The target is a BrnT family toxin from an Alphaproteobacteria bacterium.

Target sequence: MDEISKASYEEFDWHDEKRKTNINKHKIDFVDATRDIFPFIHVIIPARKEGDEQRYKAIGESNGNIITVIFTERNEGRLCWVISARRARKGEKDEYINIIRNGQQKEKT

Starting nanobody, numbered sequentially along the chain: QVQLVESGGGLVQAGGSLRLSCAASGSSISRYIVGWYRQAPGKQRELVAAILRIGEPIYADSVKGRFTLSRDNAKNTVYLQMNSLKPEDTAVYYCNVFGNRNYWGQGTQVTVSS

Here is the predicted structure of the unmutated complex.
Amino acid sequence: MDEISKASYEEFDWHDEKRKTNINKHKIDFVDATRDIFPFIHVIIPARKEGDEQRYKAIGESNGNIITVIFTERNEGRLCWVISARRARKGEKDEYINIIRNGQQKEKT
Amino acid sequence: QVQLVESGGGLVQAGGSLRLSCAASGSSISRYIVGWYRQAPGKQRELVAAILRIGEPIYADSVKGRFTLSRDNAKNTVYLQMNSLKPEDTAVYYCNVFGNRNYWGQGTQVTVSS
């Protein structure tokens, strides 16, 4: 459950109004967040399910900060649908740093 | 592919200092988390120090205040300044670059005598 997990997504997408709102509220653009997080070391953990939709947190580094990207998977796991991106909370930072401390990360495949 | 070459290990008296270097080639280290791990015989490999891509250093509690990690992006090199060395610091020290894959150097021996 709390194991390091890396996912390779073919596409990233989002609702355009959510992208705009996220920039205003968190000063983080989804374009930058996904570009900075997913090709590099990050951790994915499950988040609270919303209705029928399982959400996830991807925690990694972007633009001078450790951030958390909230997303759901679509198209049989090929599409990362971004819901929000914000600075990581202390517990999320700890999860990310613990992976580095332990020197363990799950291979992409 | 990232290749890593460590240097600077050796024998030193307790209380002394050493500076380890790790030169990287094949990719810019500014795109990765970089740092040092160590392993003494019969022990698990443990983090010594790492510097995040954002530039924030993290240190093992056992070395905090004594070791300083730095990164020179222009030289594509990471350094570990080790001060106030103790016999407990004796280990093989490995340079590490974390990205989609982990890249490791071959290691450099540090021996601290009393």
């Amino acid at each position: 459950m709390d194991e390091i997990s890396k996912a390779s997504y073919e596409e990233f997408d989002w609702h355009d109004e959510k992208r705009k709102t996220n920039i205003n509220k968190h000063k983080i653009d989804f374009v930058d967040a996904t570009r900075d997080i997913f090709p590099f070391i990050h951790v994915i953990i499950p988040a609270r399910k919303e209705g029928d939709e399982q959400r996830y947190k991807a925690i990694g580094e972007s633009n001078g900060n450790i951030i958390t990207v909230i997303f759901t998977e679509r198209n049989e796991g090929r599409l990362c649908w971004v819901i929000s991106a914000r600075r990581a909370r202390k517990g999320e930072k700890d999860e990310y740093i613990n992976i580095i401390r332990n020197g363990q990360q799950k291979e992409k495949t | 592919q990232v290749q890593l070459v460590e240097s600077g290990g050796g024998l030193v008296q307790a209380g002394g200092s050493l500076r380890l270097s790790c030169a990287a080639s094949g990719s810019s280290i500014s795109r990765y988390i970089v740092g040092w791990y160590r392993q003494a015989p019969g022990k698990q490999r443990e983090l010594v120090a790492a510097i995040l891509r954002i530039g924030e250093p993290i240190y093992a509690d056992s070395v905090k205040g004594r070791f300083t990690l730095s990164r020179d992006n222009a030289k594509n090199t990471v350094y570990l300044q080790m001060n106030s060395l103790k016999p407990e610091d004796t280990a093989v020290y490995y340079c590490n670059v974390f990205g989609n894959r982990n890249y490791w150097g071959q290691g450099t021996q540090v021996t601290v005598s009393s």

Every structure and effect on binding here is a computer prediction, not a measurement.

## Round 1: Positions 33, 52 and 53

How do p.Ile33Phe in CDR1 and p.Leu52Asp and p.Arg53Gln in CDR2 affect the starting design, our first reference? Together they are predicted to be harmful. In the reference, binder Ile33 rests against target Ile41 and Ile100, while binder Leu52 and Arg53 meet target Glu61. The variant cannot be placed reliably. Crowding by phenylalanine, repulsion between aspartate and Glu61, or lost arginine hydrogen bonds could each contribute.

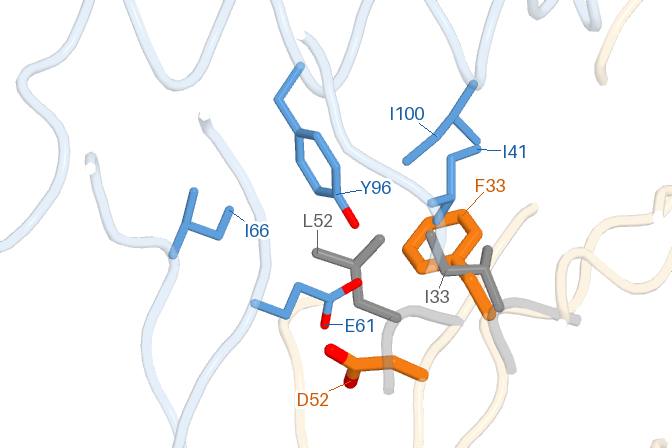
Edits p.Ile33Phe and p.Leu52Asp overlaid on the reference pose near target Ile41, Glu61 and Ile100, with old side chains gray, new ones orange and target residues blue. Here and below, any dashes link polar atoms that lie close in one sampled model; only those that persist from model to model count as bonds in the text.

## Round 2: Position 57

What does p.Pro57Thr do in CDR2? It is predicted to be helpful and joins the reference. Neither residue keeps steady contact with the target. Elsewhere, binder Ile33 reaches target Tyr96, and binder Tyr37 and Asn96 engage target Gln104, although binder Arg53 loses its hydrogen bond to target Asp36. Removing proline's rigid ring may let the loop settle differently.

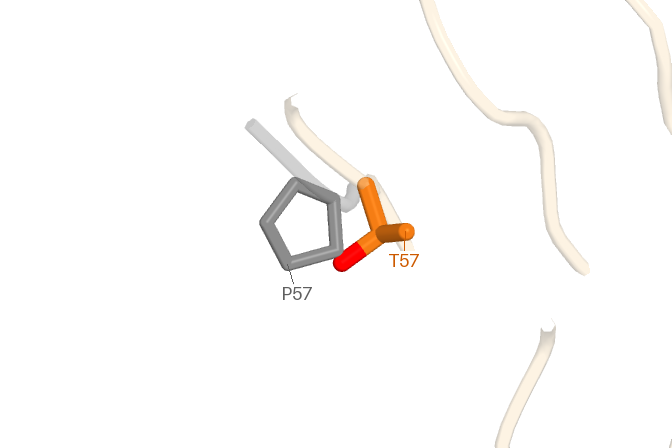
Edit p.Pro57Thr, with no target residue close enough to draw.

## Round 3: Positions 31, 53 and 59

What follows from p.Arg31Tyr in CDR1 with p.Arg53Leu and p.Tyr59Trp in CDR2? The prediction is that the set is harmful, so the reference stays. Both binder arginines lie against target Phe40, a contact neither replacement keeps, and the pose shifts. Binder Trp59, like the tyrosine, only grazes target Arg101. Arginine's flat, charged tip suits an aromatic ring, so leaving Phe40 may be the cost, though no edit is isolated.

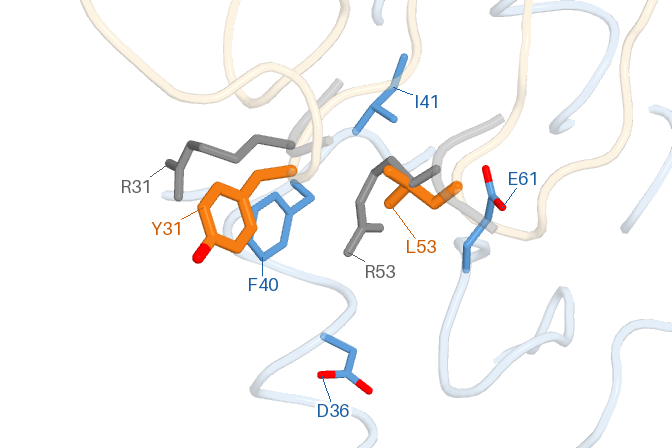
Edits p.Arg53Leu and p.Arg31Tyr near target Asp36, Phe40 and Glu61.

## Round 4: Position 99

How does p.Gly99Ser fare in CDR3? It is predicted to be harmful and is dropped. Both residues just brush target Ile41, but binder Tyr37, Leu47 and Leu52 lose contact with target Gln104, Ile100 and Ile66, respectively. The local contacts do not explain this; glycine may permit a bend that serine resists.

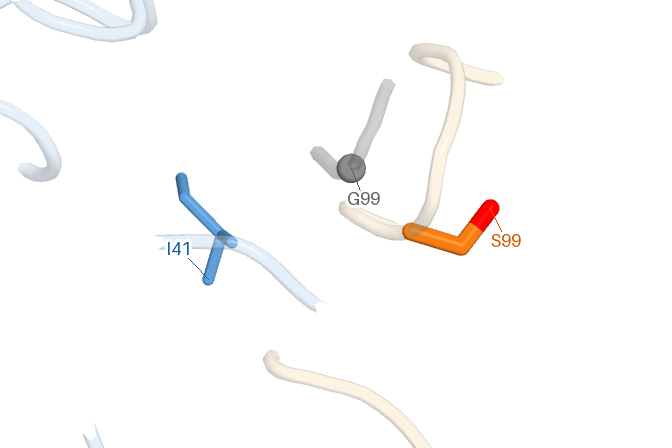
Edit p.Gly99Ser beside target Ile41.

## Round 5: Position 101

What is the effect of p.Arg101Gly in CDR3? Predicted to be helpful, it enters the reference. Neither residue holds a lasting target contact, and binder Arg45 now approaches the like-charged target Lys108, which is no obvious benefit. Shedding a long, positive side chain may suit the target's lysine-rich tail, but the contacts give no clear reason.

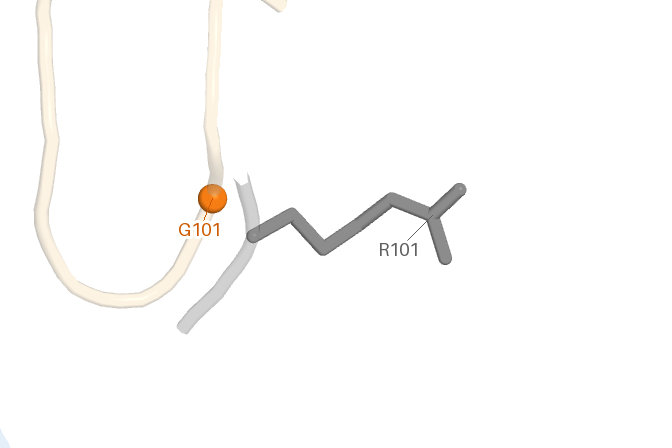
Edit p.Arg101Gly, with no target residue within drawing range.

## Round 6: Position 53

What happens with p.Arg53Lys in CDR2? This edit is predicted to be very harmful and is rejected. The binder's lysine keeps the backbone hydrogen bond to target Glu61. It loses arginine's contact with target Phe40 and its side-chain hydrogen bonds to the backbone of target Asp36 and Glu61. Charge alone seems insufficient: arginine's planar group can both stack and donate hydrogen bonds in several directions.

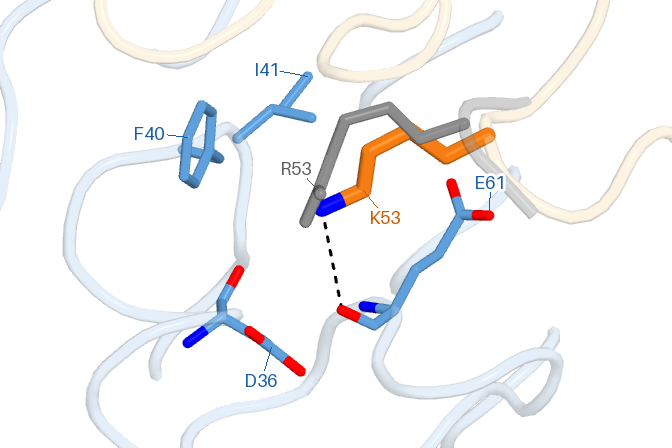
Edit p.Arg53Lys near target Asp36, Phe40 and Glu61.

## Round 7: Position 54

What comes of p.Ile54Val in CDR2? It is predicted to be harmful, and isoleucine stays. The binder's valine keeps the same backbone hydrogen bond to target Glu61 and still lies against Glu61, Gly64 and Asn65. Farther off, binder Tyr37 loses its hydrogen bond to the backbone of target Ile100. One carbon fewer may loosen the fit, though the local contacts do not show it.

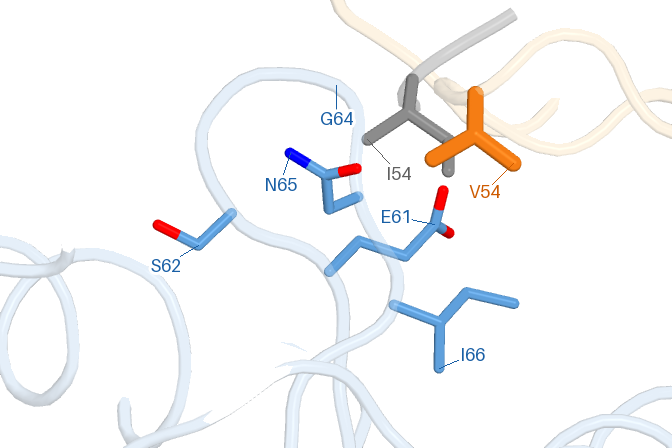
Edit p.Ile54Val beside target Glu61, Gly64 and Asn65.

## Round 8: Position 53

How does p.Arg53Ile compare with the reference? It is predicted to be harmful and is set aside. Like lysine, the binder's isoleucine stays with target Glu61 but gives up target Phe40 and the side-chain hydrogen bonds. Binder Asn100 picks up Phe40, apparently without making up the loss. With both hydrophobic and positive substitutes falling short, arginine's particular shape and bonding seem to matter.

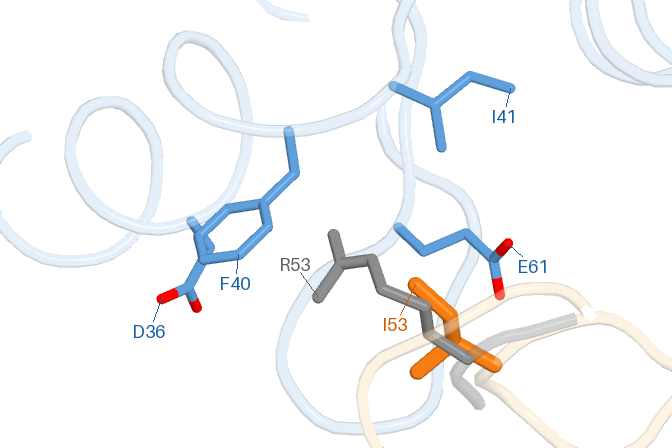
Edit p.Arg53Ile near target Asp36, Phe40 and Glu61.

## Round 9: Positions 33, 98 and 99

What results from p.Ile33Thr in CDR1 with p.Phe98Gly and p.Gly99Ser in CDR3? The trio is predicted to be harmful and is not kept. Binder Thr33 gains a hydrogen bond to target Glu61 but leaves target Ile41. Where binder Phe98 covers target Ile4, Ile41 and Gln104, glycine only skims the latter two, and the pose moves. Lost hydrophobic cover is a plausible cause, but the serine edit is also unfavorable alone.

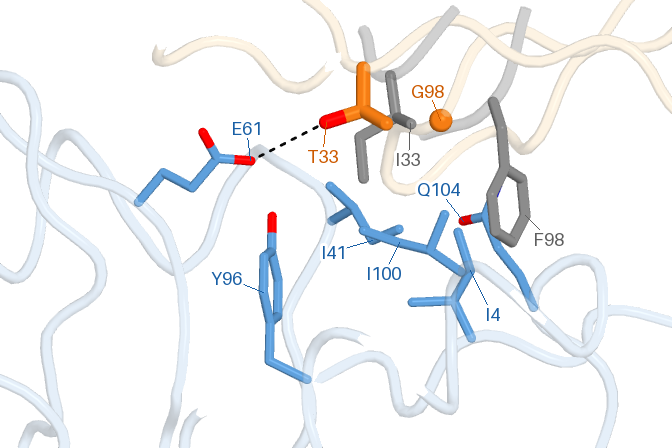
Edits p.Ile33Thr and p.Phe98Gly near target Ile41, Glu61, Ile100 and Gln104.

## Round 10: Position 101

What does p.Gly101Ser bring to CDR3? The edit is predicted to be helpful, giving a new reference. The binder's serine lightly touches target Gln105, Lys106 and Lys108, where glycine has no steady partner. Binder Ile54 and Ile58 gain target Ile66 and Ile100, while binder Tyr37 and Asn96 lose hydrogen bonds. A small polar group may suit this polar stretch, but the mixed changes leave the cause uncertain.

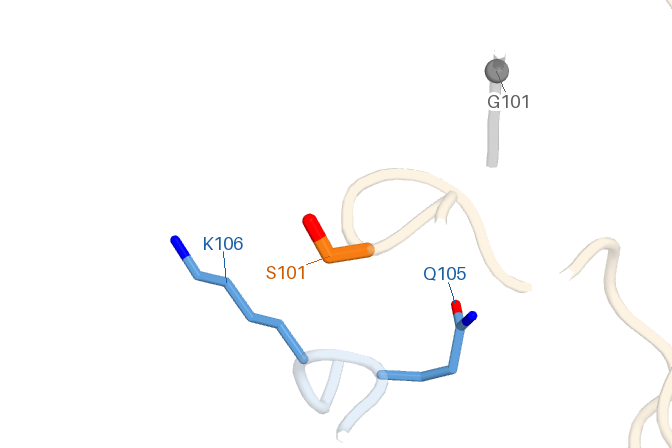
Edit p.Gly101Ser near target Gln105 and Lys106, with the old binder overlaid on the new pose.

## Round 11: Positions 50, 98 and 101

How do p.Ala50Met in CDR2 and p.Phe98Val and p.Ser101Gly in CDR3 perform? The combination is predicted to be helpful, and all three carry forward. Binder Ala50 hardly reaches target Ile100, whereas the longer methionine settles against Ile97 on the same helix. Binder Val98 keeps target Ile41 and meets Gln104, giving up phenylalanine's contacts with Ile4, Ile100 and Gly103. Binder Gly101 loses serine's faint contacts.

Binder Leu47 also gains a backbone hydrogen bond to target Gln105, and binder Asn96 regains its bond to target Gln104. A closer fit along the helix may explain the gain, but no single edit can be credited.

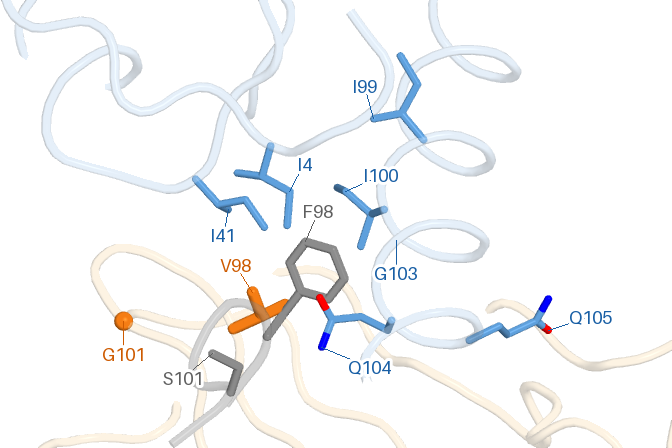
Edits p.Phe98Val and p.Ser101Gly near target Ile41, Ile100, Gln104 and Gln105.

## Round 12: Position 56

What does p.Glu56Asn change in CDR2? It is predicted to be harmless, leaving binding about the same, and the reference keeps glutamate. Binder Glu56 forms a salt bridge with target Lys93, while asparagine finds no stable partner. The pair seems to add little, as is common when water competes for surface charges.

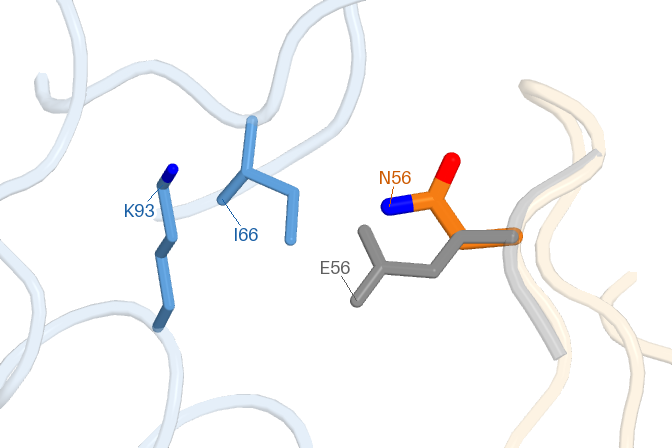
Edit p.Glu56Asn near target Ile66 and Lys93.

## Round 13: Position 96

How does p.Asn96Asp play out in CDR3? It is predicted to be harmful and is discarded. The binder's aspartate still hydrogen-bonds to target Gln104, but binder Tyr37 and Leu47 lose target Gln105, and binder Ile33 loses target Tyr96. A charge may be costlier to bury here than a neutral amide.

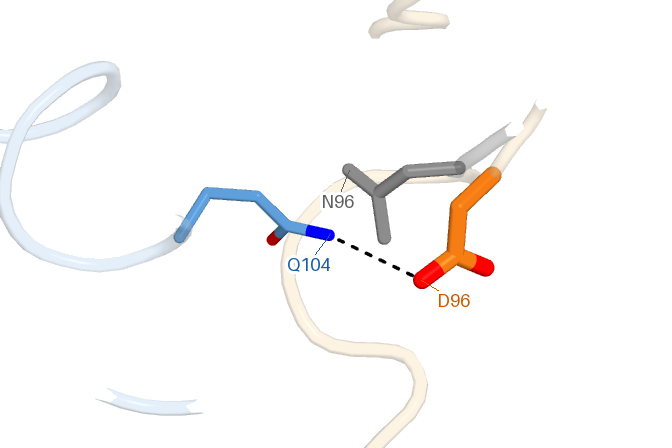
Edit p.Asn96Asp beside target Gln104.

## Round 14: Position 96

And what of p.Asn96Leu? It is predicted to be strongly harmful, so asparagine remains. The binder's leucine touches target Gln104 but cannot hydrogen-bond through its side chain. Binder Met50 also leaves target Ile97, and binder Leu47 loses its bond to target Gln105. Taken with the aspartate result, this suggests that Gln104 favors a neutral, polar partner.

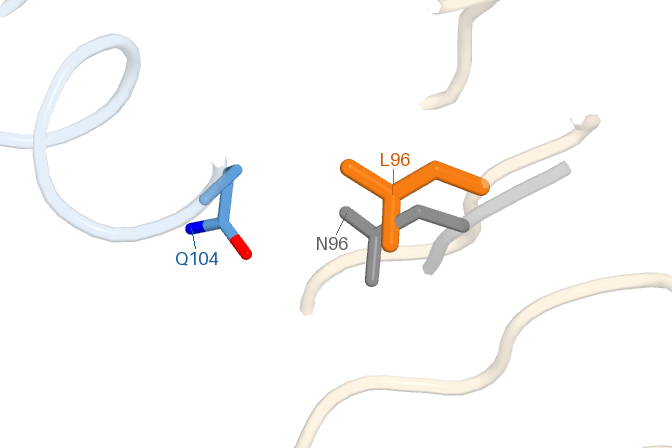
Edit p.Asn96Leu beside target Gln104.

## Round 15: Position 52

What does p.Leu52Lys do in CDR2? The edit is predicted to be severely harmful, and the reference stands. Binder Leu52 nestles against target Glu61 and Ile66, whereas the lysine variant has no trustworthy bound arrangement. Despite the nearby acid, this site seems to need hydrophobic contact, which also fits the loss of pose in the variant carrying Asp52.

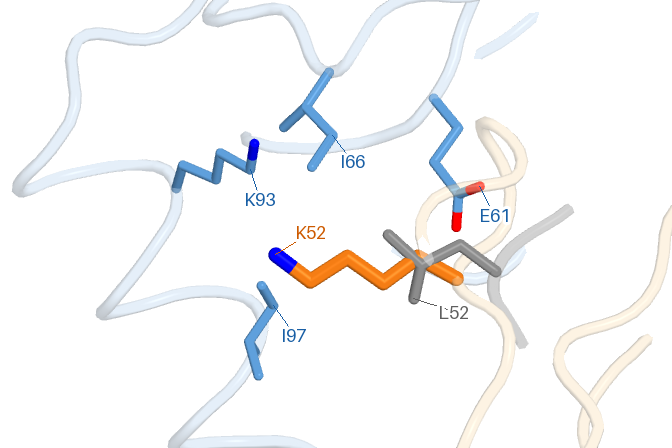
Edit p.Leu52Lys overlaid on the reference pose near target Glu61, Ile66, Lys93 and Ile97.

## Round 16: Positions 31, 54 and 96

What is the effect of p.Arg31Ile in CDR1, p.Ile54Ser in CDR2 and p.Asn96Leu in CDR3? Jointly they are predicted to be very harmful and are not adopted. In the reference, these binder positions meet target Phe40, the Glu61 to Asn65 stretch and Gln104, respectively. The variant's placement is too uncertain to read contacts from. The leucine edit is very costly alone, so the others' shares are unknown.

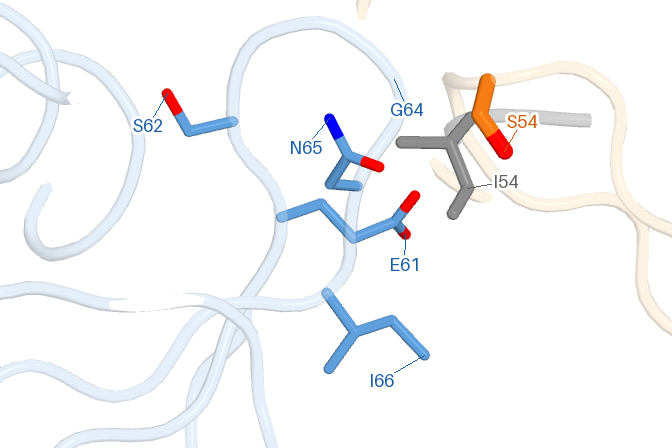
Edit p.Ile54Ser near target Glu61, Gly64 and Asn65.

## The resulting design

The best design comes from round 11 and differs from the start by p.Ala50Met, p.Pro57Thr, p.Phe98Val and p.Arg101Gly. It is predicted to bind far better, with a confidently modelled interface.

Final sequence: QVQLVESGGGLVQAGGSLRLSCAASGSSISRYIVGWYRQAPGKQRELVAMILRIGETIYADSVKGRFTLSRDNAKNTVYLQMNSLKPEDTAVYYCNVVGNGNYWGQGTQVTVSS

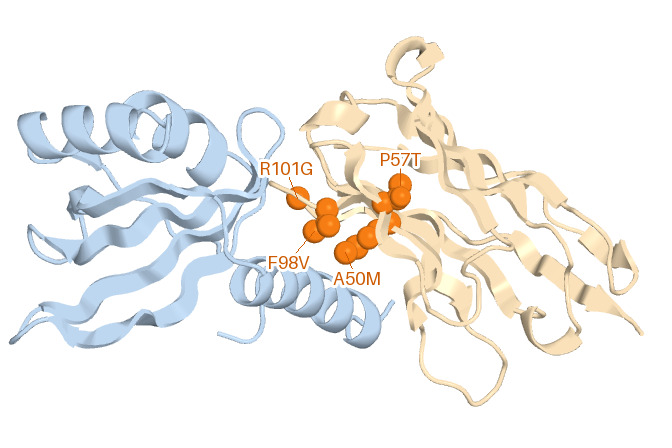
The whole final complex, with the target pale blue, the binder pale orange and side chains that differ from the start as orange spheres.

## What the target wants

Around the target's Phe40 and its Glu61 to Ile66 segment, the predictions favor leucine at binder position 52, arginine at 53 and isoleucine at 54. Binder Arg31 also meets Phe40, though it is never edited alone.

Against target Ile41 and the helix bearing Ile97 and Ile100, the best model uses hydrophobic binder residues: Ile33, Met50, Ile58 and Val98. Target Gln104 is predicted to prefer the neutral amide of binder Asn96, with binder Tyr37 and Leu47 holding the same end of the helix.

Elsewhere in the binder, the predictions favor threonine over proline at 57, glycine at 99 and a small residue at 101, while the salt bridge from 56 appears optional. They argue against charge at 52, replacing Arg53 even with lysine, shortening Ile54, and an acidic or hydrophobic side chain at 96.